A tryptophan set in a target helix marked one end of the site on a putative phage-associated protein from Gammaproteobacteria, against which an 87-residue, three-helix minibinder was modelled. All structures and effects described here were computed, and none was checked by experiment.

Target sequence: MANSVDVARELLKLANKDGKSLTNMQLQKLVYIAHGLHLAYHDKPLLDEEVSAWKHGPVIPKVYYAFKQYLNTAIDTQTEGSPQLGFSSDEIDSIRGAYDNFAKFNGWTLRNITHKEGSPWWKVWYDRKGRETFNAIIPNSVIKEHYLTIKETGKATIL

Starting binder sequence: MIEEVKKIIEELLKELLKAIKEYFKNPTPENKKKLKKVFDKAEPLEDLYLKLLEKVKDPKKKAEYEAFNEKVDGLMEIGYGLLGPQR

In silico complex, binder last:
């Protein structure tokens, strides 16, 4: 289990090495995806906090607030891409997996695939009345069940 | 019609950005109320824009409208987080 903001910093470090930029919206979805991959492939949570259902998809609140000063603009990956703690090999595997497969997508695309009917976010937002409760939790069990299906089918059109 | 909705959202985004920055600088209940007022105007227009966007068939136009929505989403998500339970 890792500090959620440090997971975000590792993703920003990878982006910096590739000469890419990420927005806060992209970052939220990539951190969430890394967590889902870790639950499915390594059978334990990656993040040290719970994932929340916000209107625009799954969000990790501590990560959101850490980078909110960038508003909707690109995060400075050179400054922010400096994780403070080390990661286990399983944690790096999950973070790298999320980055390599999904960092190529813009925030709109990542929002849509995490927002679709049948996603963990959608189940909380509509089935569990998450739209009526600020910061409703998307349980790790719901995320894991969904990402196990992704692992089994190889289909990642709904995350 | 999507172009008309986009233009209205563009003006609201300027107001939203201003309200967000004021709240960052001075997080008073009055500035939060001002933020909520702008957010509440923008939210149904964002919803309408997304519906209209789904119907756009021209790939080049669709990509332009999607890029605009990414900017809208980024600011609206900030507004959602700052407003908290009032959302």
């Amino acid at each position: 289990m890792a500090n959620s903001v440090d997971v975000a910093r590792e993703l920003l470090k990878l982006a910096n090495k590739d000469g890419k930029s990420l927005t806060n919206m992209q970052l939220q979805k990539l951190v969430y995806i890394a967590h889902g991959l870790h639950l499915a492939y390594h059978d334990k949570p990656l993040l040290d906090e719970e994932v929340s259902a916000w209107k625009h998809g799954p969000v990790i609140p501590k990560v959101y607030y850490a980078f909110k000063q960038y508003l909707n603009t690109a995060i400075d990956t050179q400054t922010e891409g400096s994780p403070q703690l080390g990661f286990s090999s399983d944690e790096i595997d999950s973070i790298r997996g999320a980055y390599d497969n999904f960092a190529k997508f813009n925030g709109w695309t990542l929002r849509n695939i995490t927002h679709k009917e049948g996603s963990p976010w959608w189940k909380v937002w509509y089935d569990r009345k998450g739209r009526e409760t600020f910061n409703a939790i998307i349980p790790n069990s719901v995320i894991k069940e969904h990402y196990l299906t992704i692992k089994e089918t190889g289909k990642a059109t709904i995350l | 019609m999507i172009e008309e909705v986009k233009k209205i959202i563009e003006e609201l985004l300027k107001e939203l950005l201003k309200a967000i920055k004021e709240y960052f600088k001075n997080p008073t209940p009055e500035n939060k109320k001002k933020l909520k007022k702008v957010f509440d105007k923008a939210e149904p227009l964002e919803d309408l824009y997304l519906k209209l966007l789904e119907k756009v068939k021209d790939p080049k136009k669709k990509a332009e409208y999607e890029a605009f929505n990414e900017k809208v989403d980024g600011l609206m998500e900030i507004g959602y987080g700052l407003l908290g339970p009032q959302r």

That tryptophan, target W108, lay against binder helices 2 and 3. Helix 3 continued past target M25, H56 and Y64, helix 2 presented acidic residues to target K55, and helix 1 reached target K68 and L71. Each step introduced substitutions into the parent sequence, the best binder up to that point, and was compared with it.

In step 1, E77D was predicted to impair binding severely. In helix 3, binder E77 had rested against target M25, W54 and H56, with a salt bridge to K29 and a backbone hydrogen bond to Y64. Aspartate kept only the contact with target H56. It carried the same charge but was one methylene shorter, probably too short to reach into this recess.

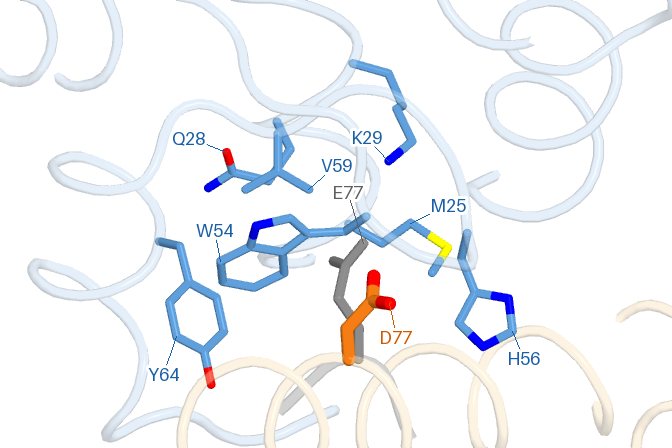
Binder substitution E77D beside target M25, K29, W54, H56 and Y64, with the old side chain in gray, the new one in orange and target residues in blue. Here and below, any dashes link polar atoms that lie close in one sampled model; only those that persist from model to model count as bonds in the text.

Step 2 combined I20F and F24E in helix 1, and the variant was predicted to bind far worse. Binder F24 had covered target K68 and L71, while binder I20 only grazed that leucine. The variant could not be placed reliably on the target. A charge against a nonpolar patch, or crowding by the new ring, could have been responsible.

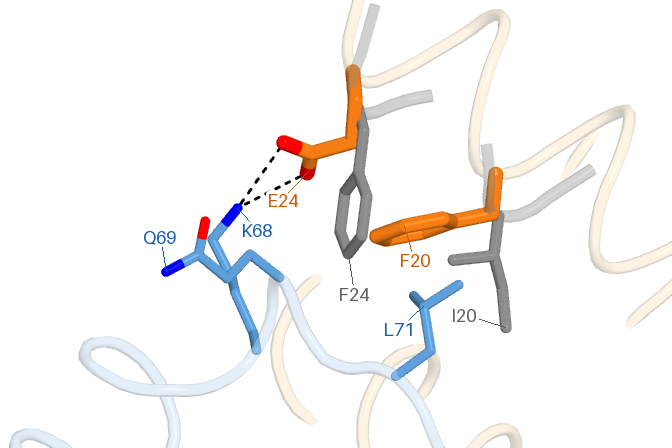
Binder substitutions I20F and F24E near target K68, Q69 and L71.

L75H, in step 3, also gave much worse predicted binding. The histidine in helix 3 still met target N72, but binder F24 lost target L71 and binder E77 lost target M25. The more polar ring may have disturbed how the helices sat on the target.

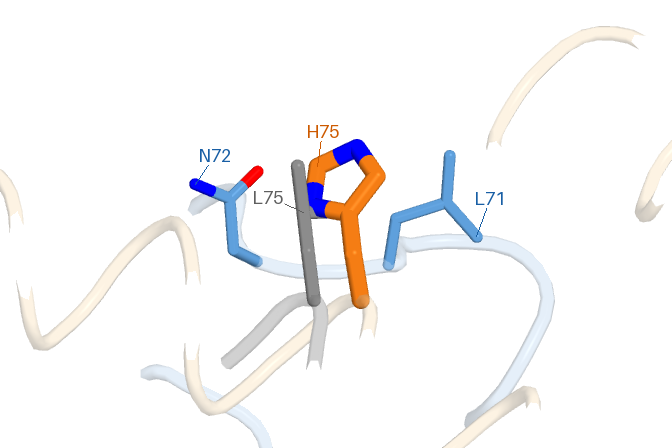
Binder substitution L75H beside target L71 and N72.

In step 4, E70R and Y80F together were predicted to impair binding, and the binder adopted a different pose. Binder E70 had touched target N106 and hydrogen-bonded to the G107 backbone, whereas arginine found no lasting partner. Further along helix 3, binder Y80 had lain among target W54, K55, W125 and F134; phenylalanine instead met target M25, H56 and W108. The effects of reversing a charge and removing a hydroxyl could not be separated.

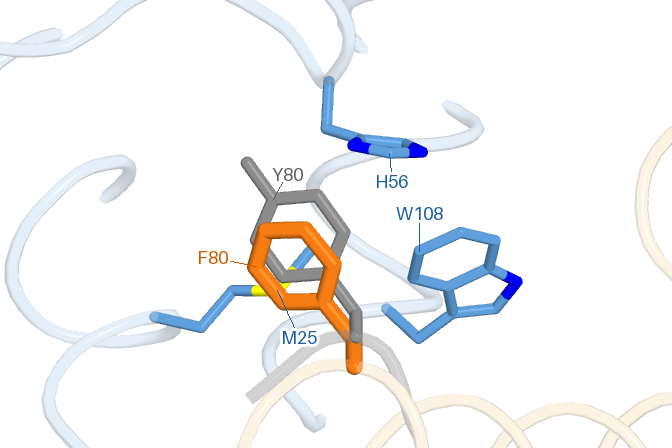
Binder substitution Y80F near target M25, H56 and W108, with the old binder laid onto the new pose.

Step 5 introduced F24R alone, and this design was predicted to bind far worse. No dependable arrangement of the complex emerged once the ring lying on target K68 and L71 was replaced. Arginine probably suited neither the nonpolar leucine nor the like charge of the lysine.

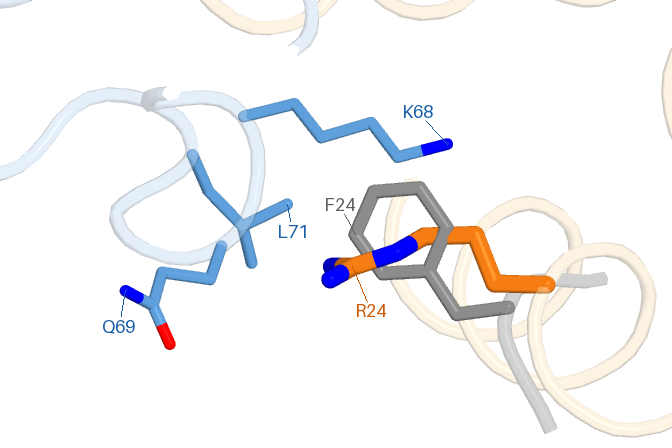
Binder substitution F24R near target K68, Q69 and L71.

The step 6 pair, L75P and L82I, was predicted to impair binding. Proline retained the contact with target N72, while isoleucine lost the marginal contact of binder L82 with target K68. Binder K21 gained target L71, but binder D73 left target H56, and binder E77 lost target M25 and the salt bridge to K29. Proline and β-branched isoleucine both favor helices less than leucine does, so either may have distorted helix 3.

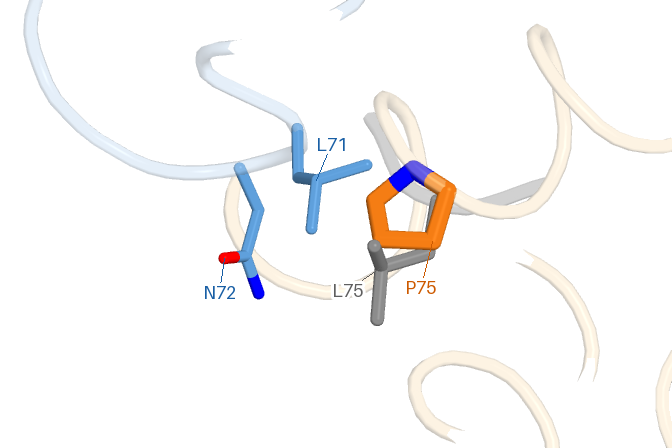
Binder substitution L75P beside target L71 and N72.

Step 7 paired L75P with N69L and left predicted binding essentially unchanged, so the parent sequence was retained. Both helix 3 positions kept their partners, target N72 and W108 respectively. Binder K21 gained target L71 and binder E70 hydrogen-bonded to the backbone of target W108, while binder L53 lost that tryptophan. Proline was thus tolerated in this setting, suggesting either that L82I had contributed to the previous loss or that N69L compensated here.

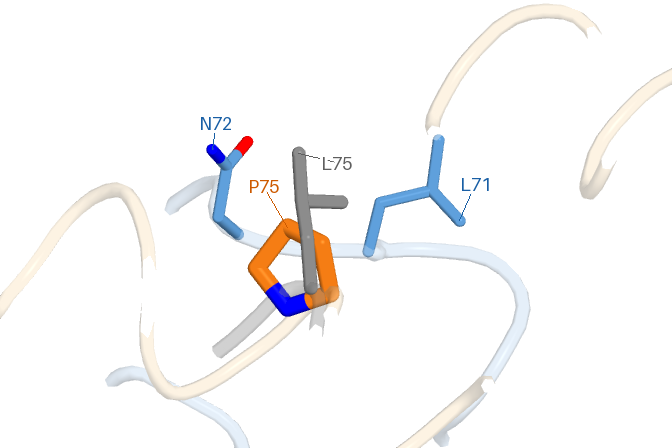
Binder substitution L75P with target L71 and N72.

With E70Q, in step 8, the design was predicted to bind worse. Glutamine stayed against target N106 but lost the hydrogen bond to the backbone of target G107. Because the two side chains were nearly equal in size, the likely cause was charge: a carboxylate accepts hydrogen bonds well from the exposed backbone amides at the start of a helix.

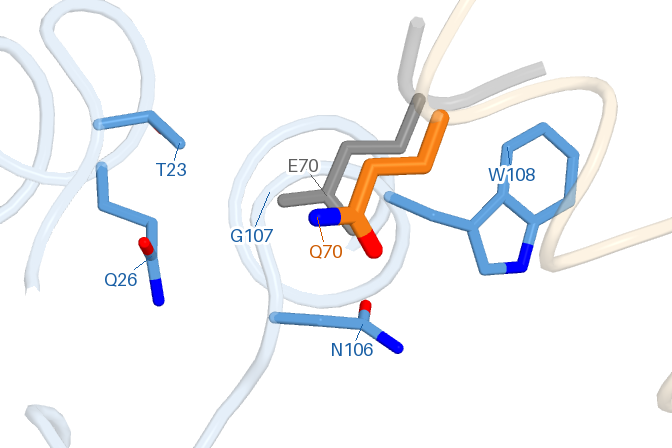
Binder substitution E70Q near target N106, G107 and W108.

In step 9, E43P was predicted to impair binding greatly. Binder E43 had lain along target K55 and formed a salt bridge with it, and the variant had no reliably modelled position on the target. Proline removed the charge and may also have bent helix 2.

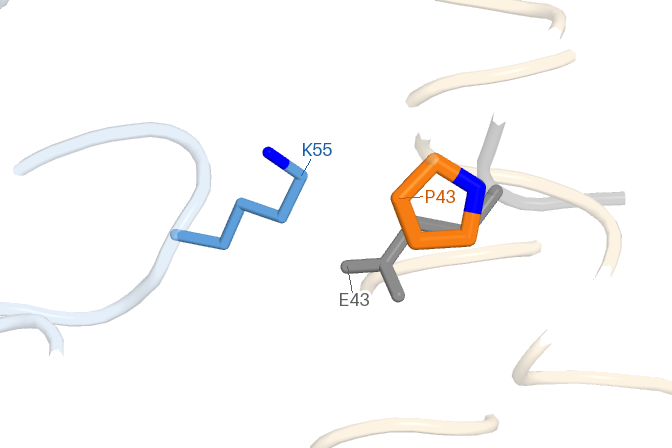
Binder substitution E43P beside target K55.

F24M, in step 10, was predicted to improve binding and entered the parent sequence. Methionine preserved the contacts with target K68 and L71. Binder K21 gained target L71, and binder L82 made a backbone hydrogen bond to target Y64, although binder D73 lost target M25 and binder G81 lost its backbone hydrogen bond to target Y65. A flexible nonpolar chain may have let helix 1 settle more comfortably than the rigid ring had.

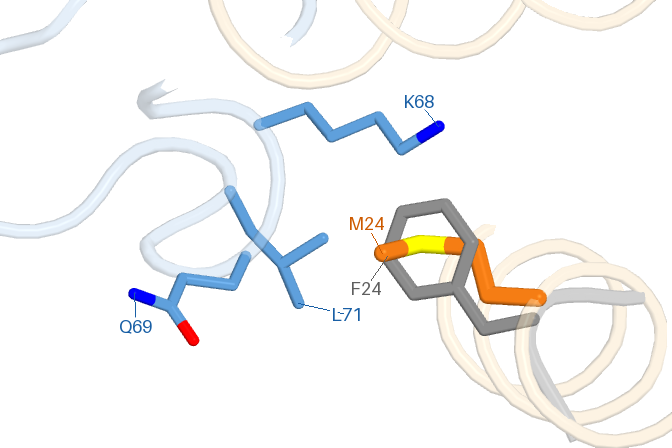
Binder substitution F24M near target K68, Q69 and L71.

Step 11 changed the same position with M24I, giving far worse predicted binding. Isoleucine reached target K68 but no longer L71. Despite some new contacts elsewhere, binder E77 lost target H56, binder I78 lost target K68, and the bond from binder L82 to target Y64 disappeared. Nonpolar character alone appeared insufficient, since the β-branched side chain lacked the reach of methionine or phenylalanine.

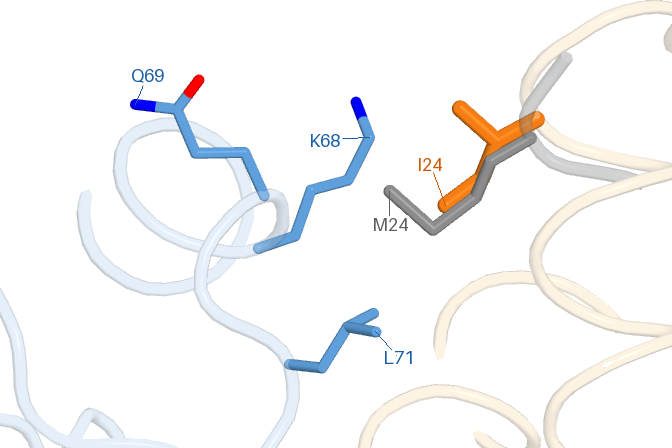
Binder substitution M24I near target K68, Q69 and L71.

In step 12, the variant carrying E43W and G84L was predicted to bind worse. Tryptophan lay against target K55 and W125 but could not form the salt bridge. In the binder's terminal loop, leucine met target W54, F134 and N135, where glycine had only brushed F134. Binder K21 also lost target L71, and binder E77 lost target H56. The added nonpolar surface apparently did not offset these losses, though neither substitution was examined alone.

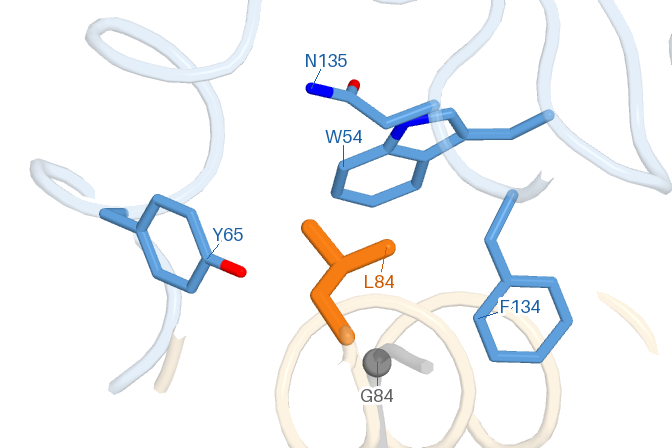
Binder substitution G84L among target W54, Y65, F134 and N135.

Step 13 introduced L17E in helix 1; it was predicted to improve binding and was carried forward with F24M. Like leucine, glutamate made only glancing contact with target L71. Elsewhere, binder E66 regained a hydrogen bond to target W108, and binder L75 came against target L71. The local contacts did not explain the improvement.

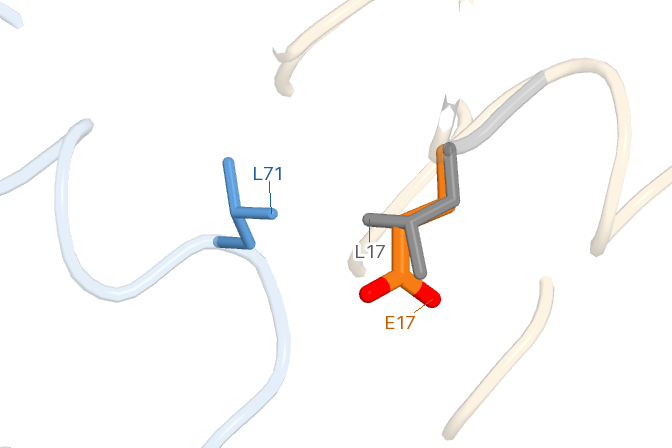
Binder substitution L17E beside target L71.

With D73E and E77F, in step 14, the design was predicted to bind better, and both helix 3 substitutions joined the parent sequence. Binder E73 kept target H56 and the salt bridge to R111 but gave up M25. Binder F77 lost target H56 and the K29 salt bridge, retained M25 and W54, and added N24, Q28, V59 and Y64. Filling this partly nonpolar recess may have been worth more than the ion pair, consistent with the poor result for the shorter aspartate, but the gain could be assigned only to the two substitutions together.

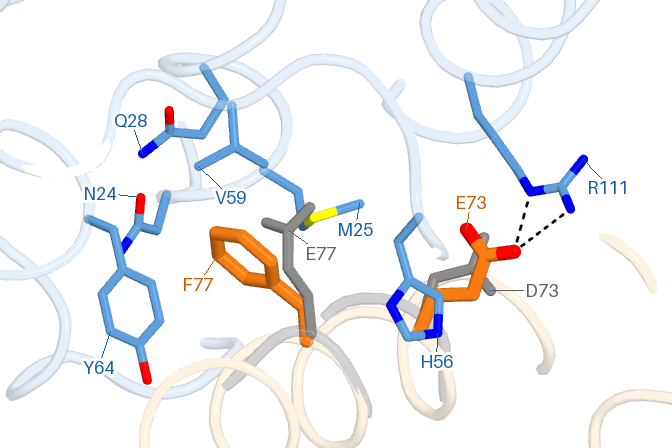
Binder substitutions D73E and E77F among target N24, M25, Q28, H56, V59, Y64 and R111.

In step 15, L75F with G81D was predicted to impair binding severely. Phenylalanine kept target N72 but lost L71. Binder G81 had skimmed target W54, Y64, Y65 and F134; aspartate pressed against target W54 and Y64, hydrogen-bonded to the tyrosine and formed a salt bridge with K68. In helix 1, however, binder E17 and K21 lost target L71, and binder M24 lost target K68. Added bulk on helix 3 may have levered helix 1 away.

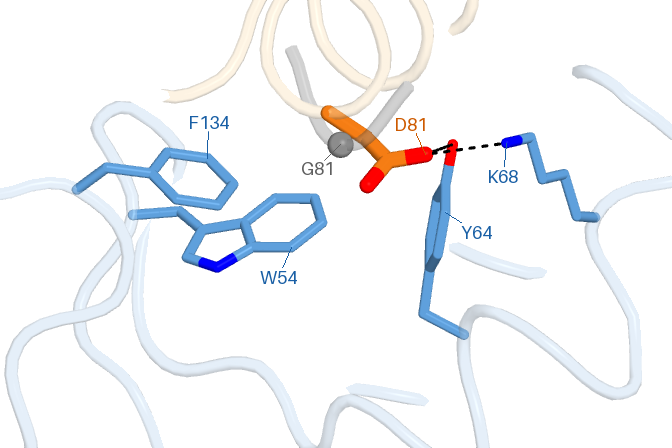
Binder substitution G81D among target W54, Y64, K68 and F134.

The step 16 substitutions, D47A and R87A, made no appreciable difference to predicted binding and were not kept. They removed the salt bridge from binder D47 in helix 2 to target K55, and the contact of the binder's terminal R87 with target F134. Other helix 2 contacts with target K55, H56 and R111 were lost, while helix 3 gained contacts with target K55, H56 and W108. Either the two side chains contributed little, or the gains compensated for them.

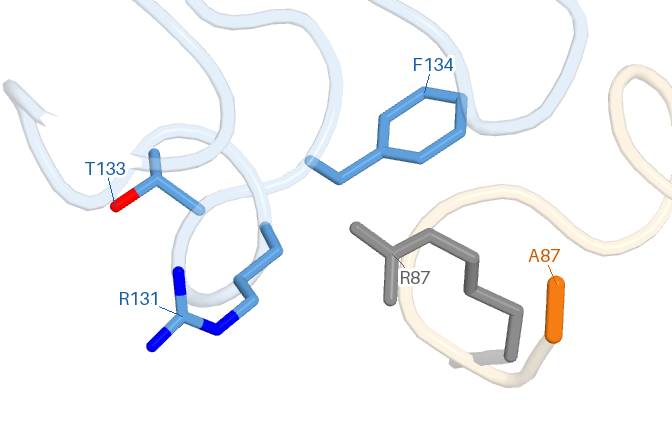
Binder substitution R87A near target R131, T133 and F134.

G74S, in step 17, was predicted to impair binding. The glycine in helix 3 had sat just within reach of target M25, L71 and N72, and serine rested against that asparagine. Binder F77 and Y80 gained target H56, but binder E43, E46 and L50 lost contacts with target K55, H56 and R111, respectively. Even a small side chain may have shifted the binder here, although the same losses had carried no net cost in step 16.

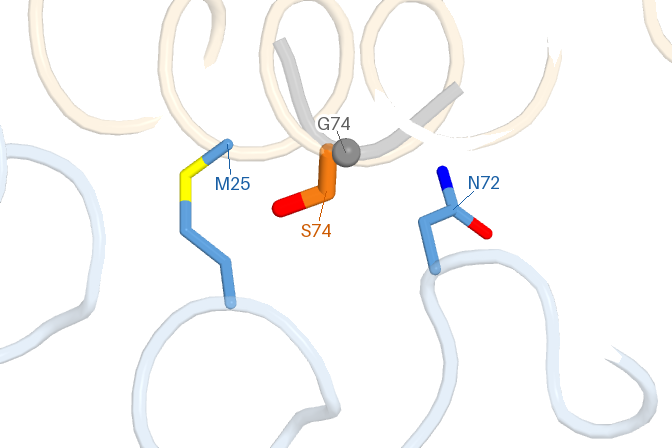
Binder substitution G74S beside target M25 and N72.

In step 18, the G81F variant was predicted to bind far worse. Where glycine had made only light contact, the ring met target W54, V59, P61 and Y64, and a backbone hydrogen bond formed to target Y65. Nevertheless, binder E17 and K21 again lost target L71, and binder M24 lost target K68. The recurrence of this pattern with both aspartate and phenylalanine suggested that bulk at binder position 81 displaced helix 1, whatever its chemistry.

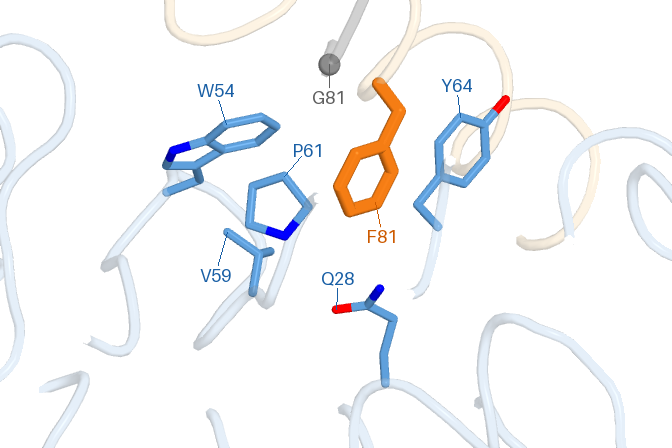
Binder substitution G81F among target Q28, W54, V59, P61 and Y64.

The best design was therefore that of step 14, carrying L17E, F24M, D73E and E77F. It was predicted to bind far better than the starting binder, and its interface was modelled with confidence.

Final binder sequence: MIEEVKKIIEELLKELEKAIKEYMKNPTPENKKKLKKVFDKAEPLEDLYLKLLEKVKDPKKKAEYEAFNEKVEGLMFIGYGLLGPQR

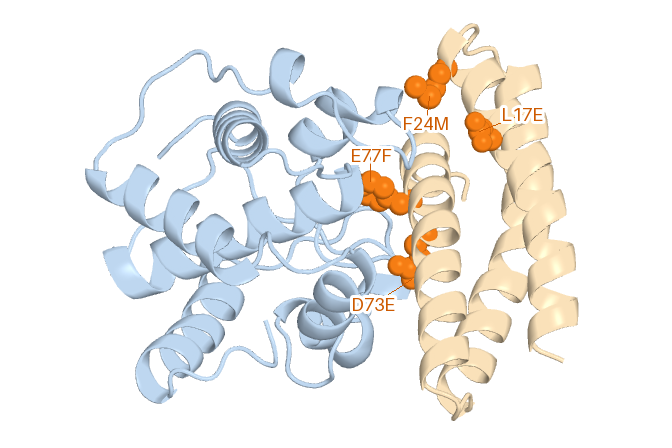
The whole final complex, with the target in pale blue, the binder in pale orange and the side chains changed by L17E, F24M, D73E and E77F as orange spheres.

Overall, the predictions favored an interface carried by binder helix 3. An aromatic residue at binder position 77 filled the recess lined by target M25, W54, V59 and Y64, in combination with glutamate at binder position 73 facing target R111. Glutamate was preferred to glutamine at binder position 70, beside the target G107 backbone. Binder L75 and I78 covered target L71, binder Y80 lay against target W54 and F134, and binder L50, L53, E66 and N69 surrounded target W108, although most of these were never varied alone. On the flanks, the models favored a long nonpolar side chain at binder position 24, with methionine the best of those tried, and glutamate at binder positions 17 and 43, the latter opposite target K55.

The predictions disfavored a shorter acid at binder position 77, charged or β-branched residues at 24, histidine at 75 and proline at 43. They also favored keeping glycine at binder positions 74 and 81, where every larger residue tried gained local contacts in a design that lost others on a neighboring helix and was predicted to bind worse.